The target is a DNA-binding protein from Actinomycetes, or possibly a single domain of it. The site spans several strands and the helices and loops around them, mixing acidic side chains with nonpolar patches and exposed backbone.

Target sequence: MPDAASTDLPTREFLLVLDRPLEPADEERLRSEGLEDAAPLTENGHGMLAVGRQAATLTDAVASAVTQVRAAGLEVVRVLGPETDLVALSTVARRLGRTYESVRLLAAGKRGPGGFPVPVSGDGAALYSWTAVAAWAREHLDAPVQPDDDARVIAAADHLLAARALVARDEREALLAALV

The starting design is a 64-residue minibinder with two helices: SEEERIEREERAIEILKELEKEKRYYIRKIREAWKKGDREKYLYYKAQLERVIRYYAKALKALA

Here is the predicted structure of the unmutated complex.
């Protein structure tokens, strides 16, 4: 049905994590709601939708997709990007213009203002979220760190969903509408 | 040594980035099959993705 002119907008790719596994009836509702661009999949026991949506901005794609998925009766709890955000401390050091030892001490809490993001991996591996480290560095250090707009949008959407999950339904109008 | 630790971390990141490329490829194939209603390809690529996700999880734990 769509022709070449209707596909000029870039495809925005991201994942939506659901609060429960998908059932066959959910998949049928996705199709009937026009969500052919949101493919069901499972990762580590979580229901997920792989979204590939043409939109002028990533923000528009994420917002409209979450809205439609909720209209289909599904609850979205996370938004994830398509690419890994993982870096080693050596990469952090290079990007911040610091020595490895300096960054190691920041990460250990033995230097600086504290609150360095925790590692992404579980046991002793030194892999970190660059988005988290960059945000921390901009806020707590004078290091010039360029933002990644797509990663920022994904992180913002993800944080807003986490905040929404903490708010009772009868508090949502007052808290989310007023504070955001 | 510090140099050996750094080298292992960078090698691990490289492995994870290669698995991430594979993950993106299979997710794209899943989306294409889903959009077309091609259930056979959809299920095939989902199985491939599950394999990659298991390898990714193992690689992350091996770096712990």

All structures and binding changes described here are computed from models of the interface, not measured. Each mutant is made from the running best and compared with it.

Lysine in place of the binder's Glu10 is predicted to leave binding about where it was. Neither side chain makes steady contact with the target from this spot on the first helix, which may be why reversing the charge matters so little. The starting design stays.

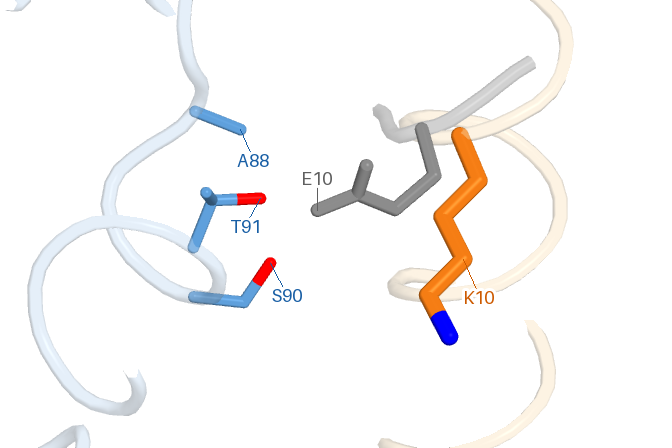
Lysine in place of Glu10, with the old side chain gray, the new one orange, and target Ala88, Ser90 and Thr91 blue. Dashes in these pictures mark polar contacts in a single prediction; some don't hold up in repeat predictions, and the text doesn't count them.

The model suggests that histidine in place of Trp34, with glutamate in place of Gly37, greatly loosens binding. Trp34, on the first helix, lies against target Glu27, Leu30, Arg31, Glu36, Ala39 and Pro40 and hydrogen-bonds to the backbone of target Leu35. Gly37, in the binder's loop, only grazes target Arg31. The mutant cannot be placed reliably, and either the smaller, more polar ring or the loss of a flexible glycine could be responsible.

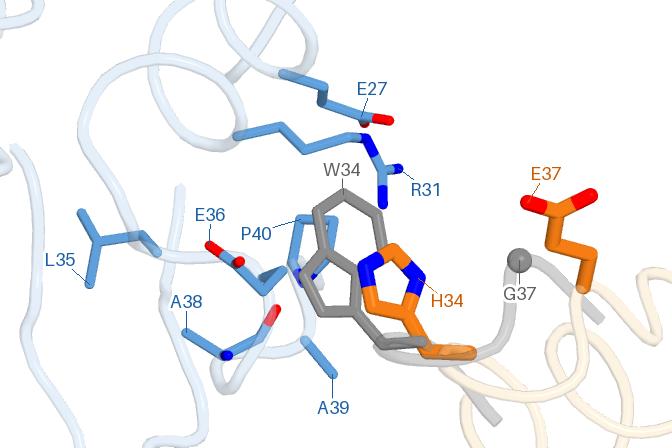
Histidine in place of Trp34 and glutamate in place of Gly37, near target Glu27, Arg31, Glu36 and Pro40.

Tyrosine in place of Lys23, with serine in place of Trp34, appears to compromise predicted binding severely. The pair removes both a salt bridge from the first helix to target Glu43 and the broad tryptophan ring, and no dependable bound arrangement emerges. Serine is probably too small to stand in for that ring, though the two effects cannot be separated.

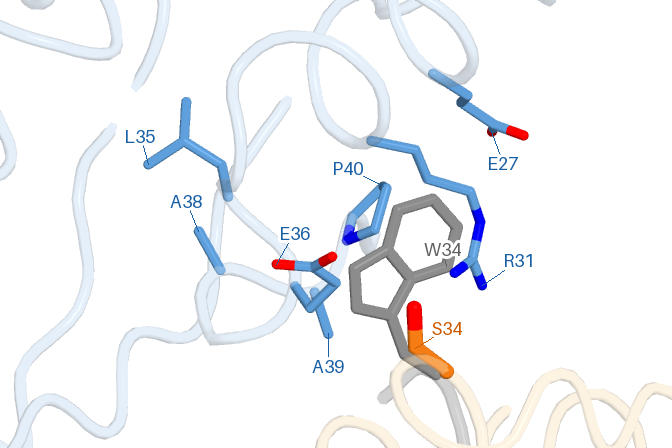
Serine in place of Trp34, overlaid on the earlier pose, near target Glu27, Arg31, Leu35 and Pro40.

The computed effect of methionine in place of Glu10 is roughly neutral. Methionine just brushes target Ser90, presumably burying little surface. Binder Arg24 gains a salt bridge with target Glu83, without evident benefit.

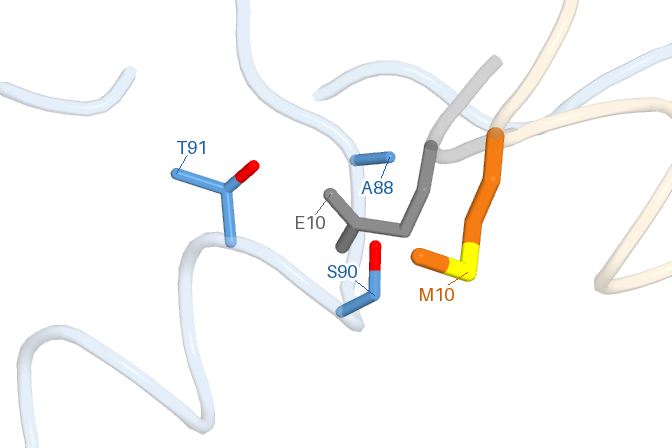
Methionine in place of Glu10, near target Ala88, Ser90 and Thr91.

Arginine in place of Glu10 hardly moves predicted binding. Like the glutamate, it finds no steady partner. Acidic, basic and nonpolar side chains all fare alike here, suggesting that the position contributes little in the starting design.

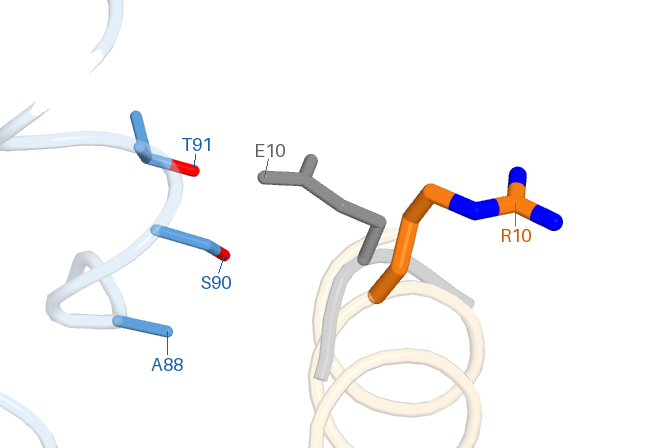
Arginine in place of Glu10, near target Ala88, Ser90 and Thr91.

Modeling suggests that aspartate in place of the binder's Arg31, with tryptophan in place of Arg39, loosens binding sharply. Binder Arg31 reaches from the first helix across target strand residues Ala50, Val51 and Gly52 and forms a salt bridge with target Glu13. Arg39, on the second helix, only skims target Glu27. Aspartate would bring like charges together, a plausible cause, but the mutant has no trustworthy pose to confirm it.

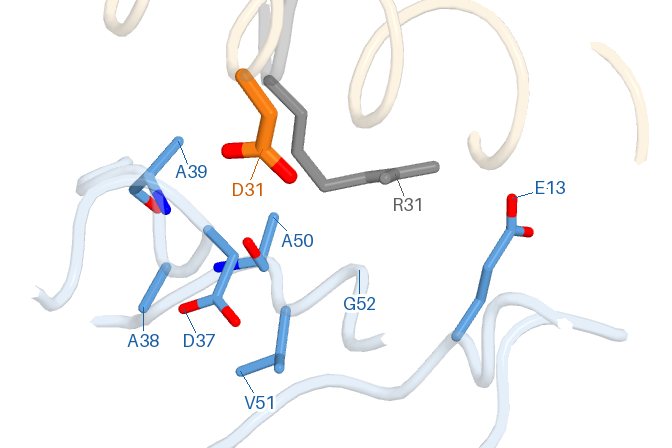
Aspartate in place of binder Arg31, overlaid on the earlier pose, near target Glu13, Ala50, Val51 and Gly52.

Lysine in place of Arg24, with phenylalanine in place of Trp34, appears neutral in the model. Position 24 gives up only glancing contact with target Pro82 and Glu83. Phenylalanine still meets target Glu27, Arg31, Glu36 and Pro40, although it loses Leu30, Ala39 and the hydrogen bond to Leu35. A large nonpolar ring seems able to do much of tryptophan's work, but neither mutation is kept.

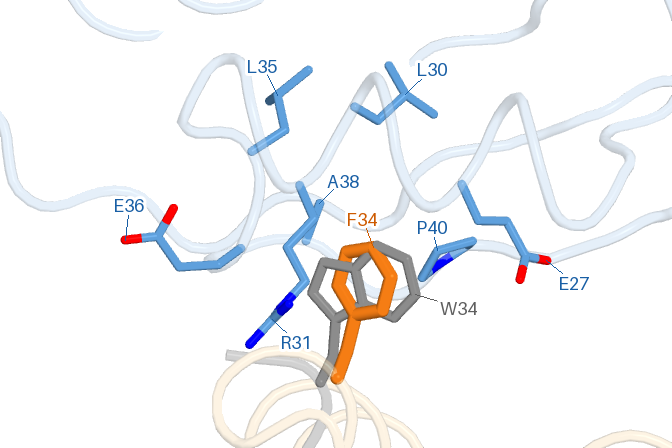
Phenylalanine in place of Trp34, near target Glu27, Leu30, Arg31, Glu36 and Pro40.

The predicted effect of tyrosine in place of Glu9, with alanine in place of Ile53, is negligible. Position 9, on the first helix, has no lasting contact before or after. On the second helix, alanine still rests against target Glu43, so the bulk of isoleucine appears dispensable.

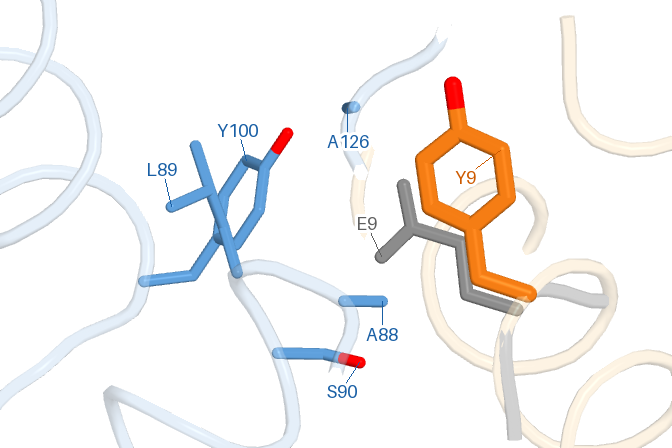
Tyrosine in place of Glu9, near target Leu89, Ser90, Tyr100 and Ala126.

Tryptophan in place of Tyr42 is worth a look, because it improves predicted binding. Tyrosine, on the second helix, lies against target Pro40 and hydrogen-bonds to its backbone. Tryptophan preserves both interactions and also reaches target Glu27, so its larger ring probably covers this patch more fully. Farther away, binder Glu2 and Glu9 pick up contacts with target Tyr100, which may contribute. This mutant becomes the running best.

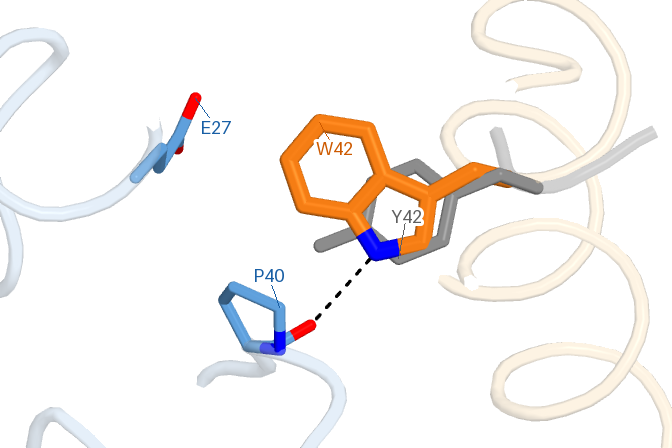
Tryptophan in place of Tyr42, near target Glu27 and Pro40.

The modeled complex suggests that leucine in place of Arg24, with alanine in place of Arg51, tightens binding. In the running best, Arg24 touches target Pro82 and forms a salt bridge with target Glu83, whereas leucine simply rests against Glu83. Position 51, on the second helix, has no steady contact either way. These contacts do not explain the gain. Both mutations are carried forward.

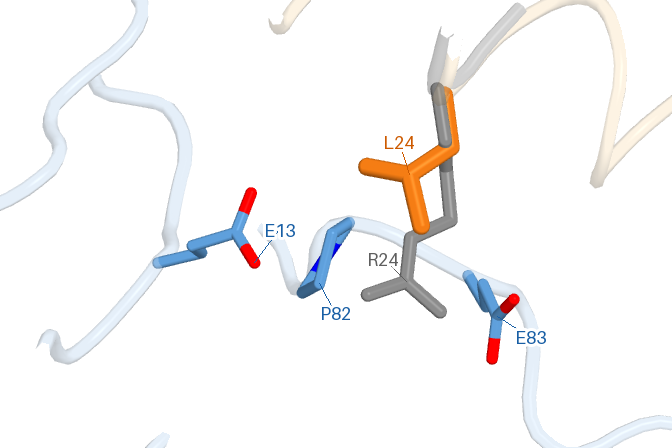
Leucine in place of Arg24, near target Glu13, Pro82 and Glu83.

Serine in place of Glu10, with aspartate in place of Trp34, appears to compromise modeled binding badly. Glu10 has by now acquired a hydrogen bond to target Ser90, and Trp34 bonds to the backbone of target Leu35 and Ala38. The mutant has no reliable placement. The likelier cause is aspartate, a small acid replacing a ring that sits against target Glu27 and Glu36, although it is not tested alone.

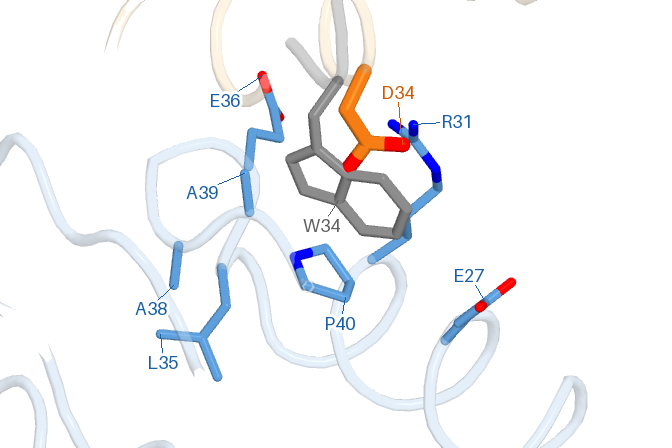
Aspartate in place of Trp34, overlaid on the earlier pose, near target Glu27, Arg31, Glu36 and Pro40.

The computed effect of glutamate in place of Ile13, with serine in place of Ala64, is about neutral. Ile13, on the first helix, nestles against target Leu86, Val87, Ala88 and Leu127. Glutamate keeps Val87 and hydrogen-bonds to target Thr91 and the Ala88 backbone. At the binder's C terminus, serine loses alanine's backbone bonds to target Asp123 and Gly124. Gains and losses may cancel, and the running best is unchanged.

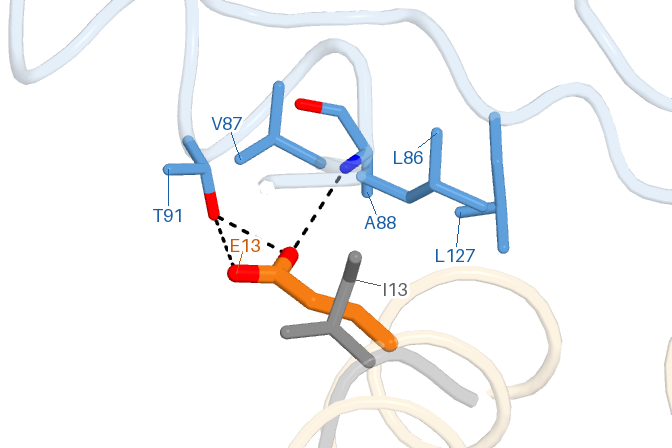
Glutamate in place of Ile13, near target Leu86, Val87, Ala88, Thr91 and Leu127.

Histidine in place of Leu49, with phenylalanine in place of Leu60, improves predicted binding. Both sit on the second helix. Histidine lies against target Leu41 as leucine did, while phenylalanine reaches target Ser121 from a position that had no steady contact. The added aromatic surface is a plausible reason, but neither mutation can be credited alone. Both join the running best.

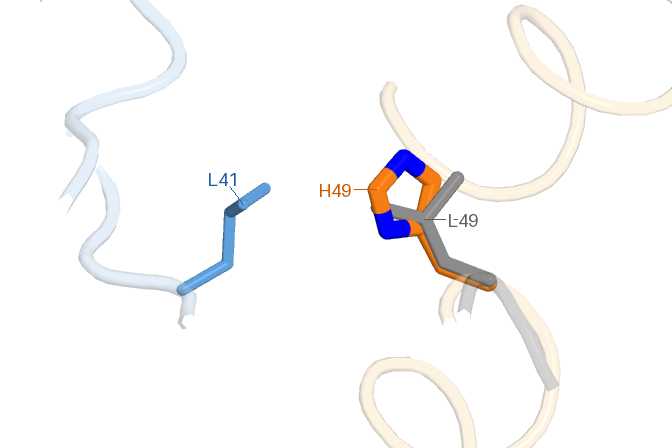
Histidine in place of Leu49, beside target Leu41.

The modeled complex suggests that glutamate in place of Leu24, with glutamine in place of Ala64, loosens binding. Leu24 now fits against target Pro82 and Glu83, which glutamate scarcely reaches, perhaps because the acids repel. Glutamine retains backbone bonds to target Asp123 and Gly124 but loses the one to Gly122, along with alanine's contact with target Leu127. Binder Lys17 and Glu20 also lose hydrogen bonds to target Thr84. The pair is dropped.

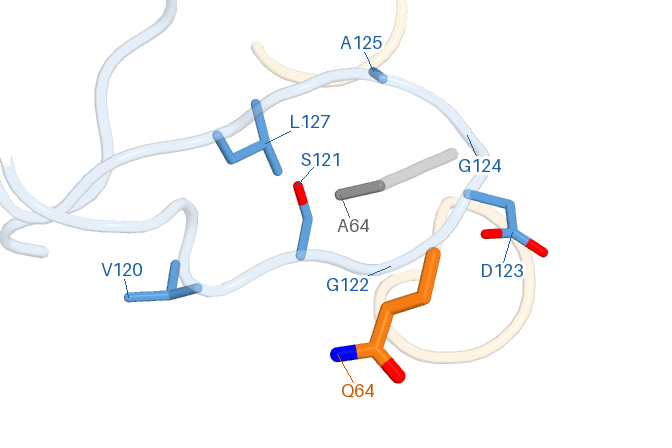
Glutamine in place of Ala64, near target Ser121, Gly122, Asp123, Gly124 and Leu127.

Phenylalanine in place of the binder's Arg31, with valine in place of Phe60, appears to weaken predicted binding greatly. The new ring touches target Asp37, Ala39 and Gly52 but forfeits Ala50, Val51 and the salt bridge with Glu13. Valine no longer reaches target Ser121. Bulk seems a poor substitute for arginine's charge, though the shorter side chain at position 60 may share the blame.

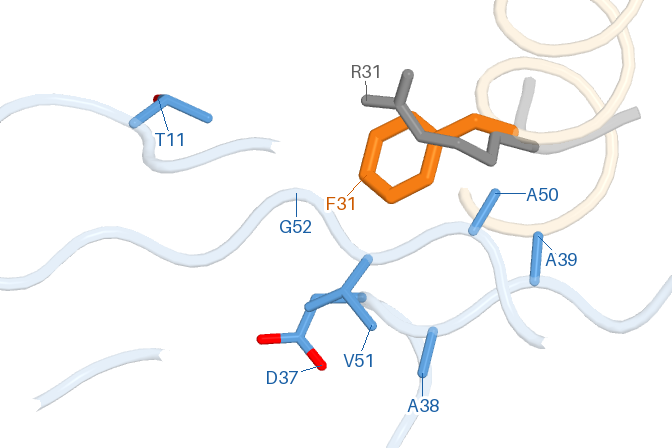
Phenylalanine in place of binder Arg31, near target Asp37, Ala39, Ala50, Val51 and Gly52.

The predicted effect of tyrosine in place of Lys17 is detrimental. From the first helix, lysine runs along target Leu86 and hydrogen-bonds to both the side chain and backbone of target Thr84. Tyrosine merely grazes target Thr91 and Arg94, and binder Glu2 and Glu9 lose their hold on target Tyr100. The rigid ring apparently cannot follow the path of the flexible amine.

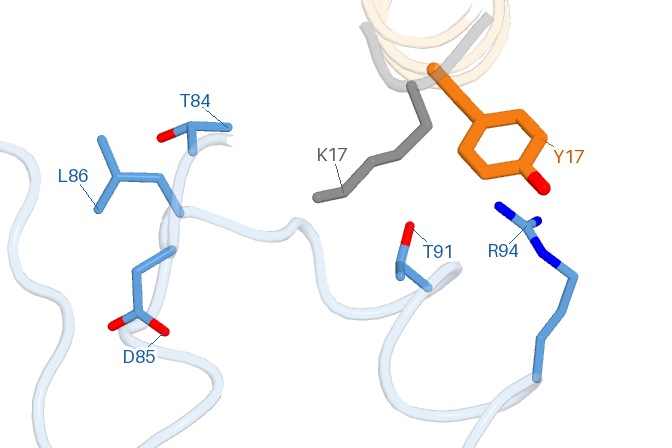
Tyrosine in place of Lys17, near target Thr84, Leu86, Thr91 and Arg94.

Serine in place of Glu2, with tyrosine in place of Ala64, leaves predicted binding much the same. Near the binder's N terminus, serine gives up packing against target Tyr100 but removes a negative charge beside target Glu101. Tyrosine lies against target Ser121, Ala125 and Leu127 without alanine's backbone hydrogen bonds. These trades may balance, and neither mutation is kept.

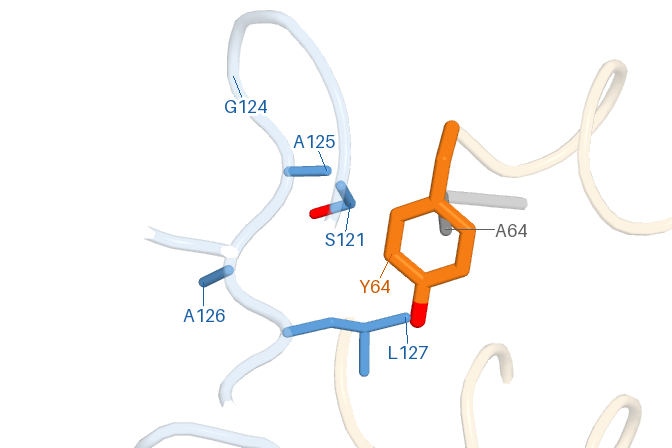
Tyrosine in place of Ala64, near target Ser121, Gly124, Ala125 and Leu127.

The model suggests that tyrosine in place of Glu9, with alanine in place of Leu63, loosens binding drastically. Glu9 hydrogen-bonds to target Tyr100 and touches target Ala125, whose backbone pairs with that of binder Leu63. Neither replacement holds a steady contact. Tyrosine at position 9 was tolerated earlier, when Glu9 had no partner, so the loss may reflect that residue's new role, the shortening of Leu63, or both.

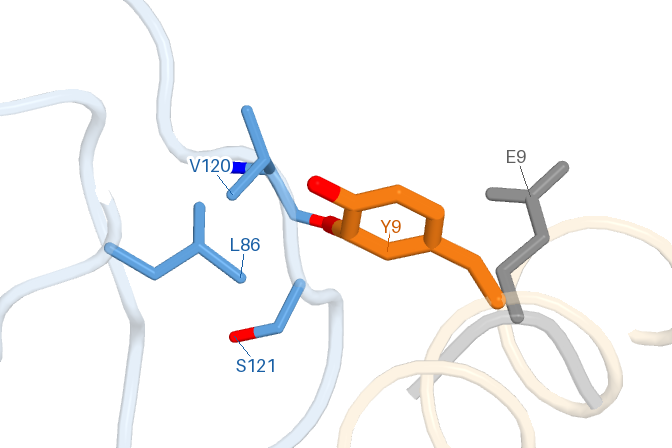
Tyrosine in place of Glu9, with the old binder overlaid on the new pose, near target Leu86, Val120 and Ser121.

The best design overall is: SEEERIEREERAIEILKELEKEKLYYIRKIREAWKKGDREKWLYYKAQHEAVIRYYAKAFKALA

It carries leucine in place of Arg24, tryptophan in place of Tyr42, histidine in place of Leu49, alanine in place of Arg51 and phenylalanine in place of Leu60. Its predicted binding is far better than that of the starting design, and its interface is modeled with confidence.

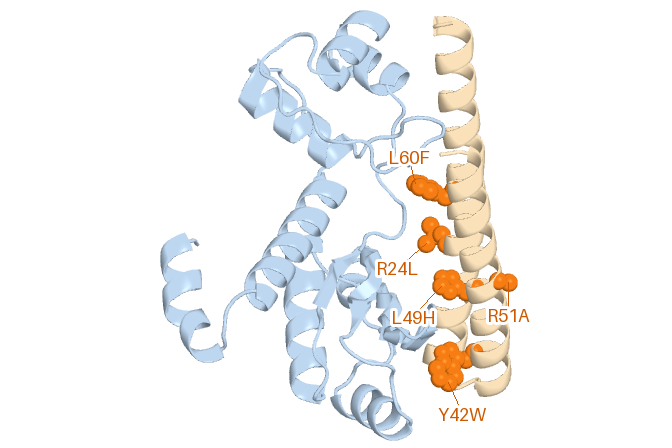
The final complex, with the target pale blue, the binder pale orange, and side chains that differ from the start as orange spheres.

Against this target, the predictions favor a large aromatic ring at binder position 34, either tryptophan or phenylalanine, and arginine at position 31 to cross the strands and pair with target Glu13. They prefer tryptophan to tyrosine at position 42, against target Glu27 and Pro40, and lysine to tyrosine at position 17, where it bonds to target Thr84. With the weaker support of paired mutations, they favor binder Leu24 with Ala51, and His49 with Phe60. The binder's ends complete the interface, with Glu9 bonding to target Tyr100 and the backbones of Leu63 and Ala64 pairing with the target loop from Gly122 to Ala125.

The same predictions, mostly from paired mutations, argue against small or polar side chains at binder position 34, removing the positive charge at 31, placing an acid at 24 beside target Glu83, and replacing Glu9 and Leu63 together once both engage the target.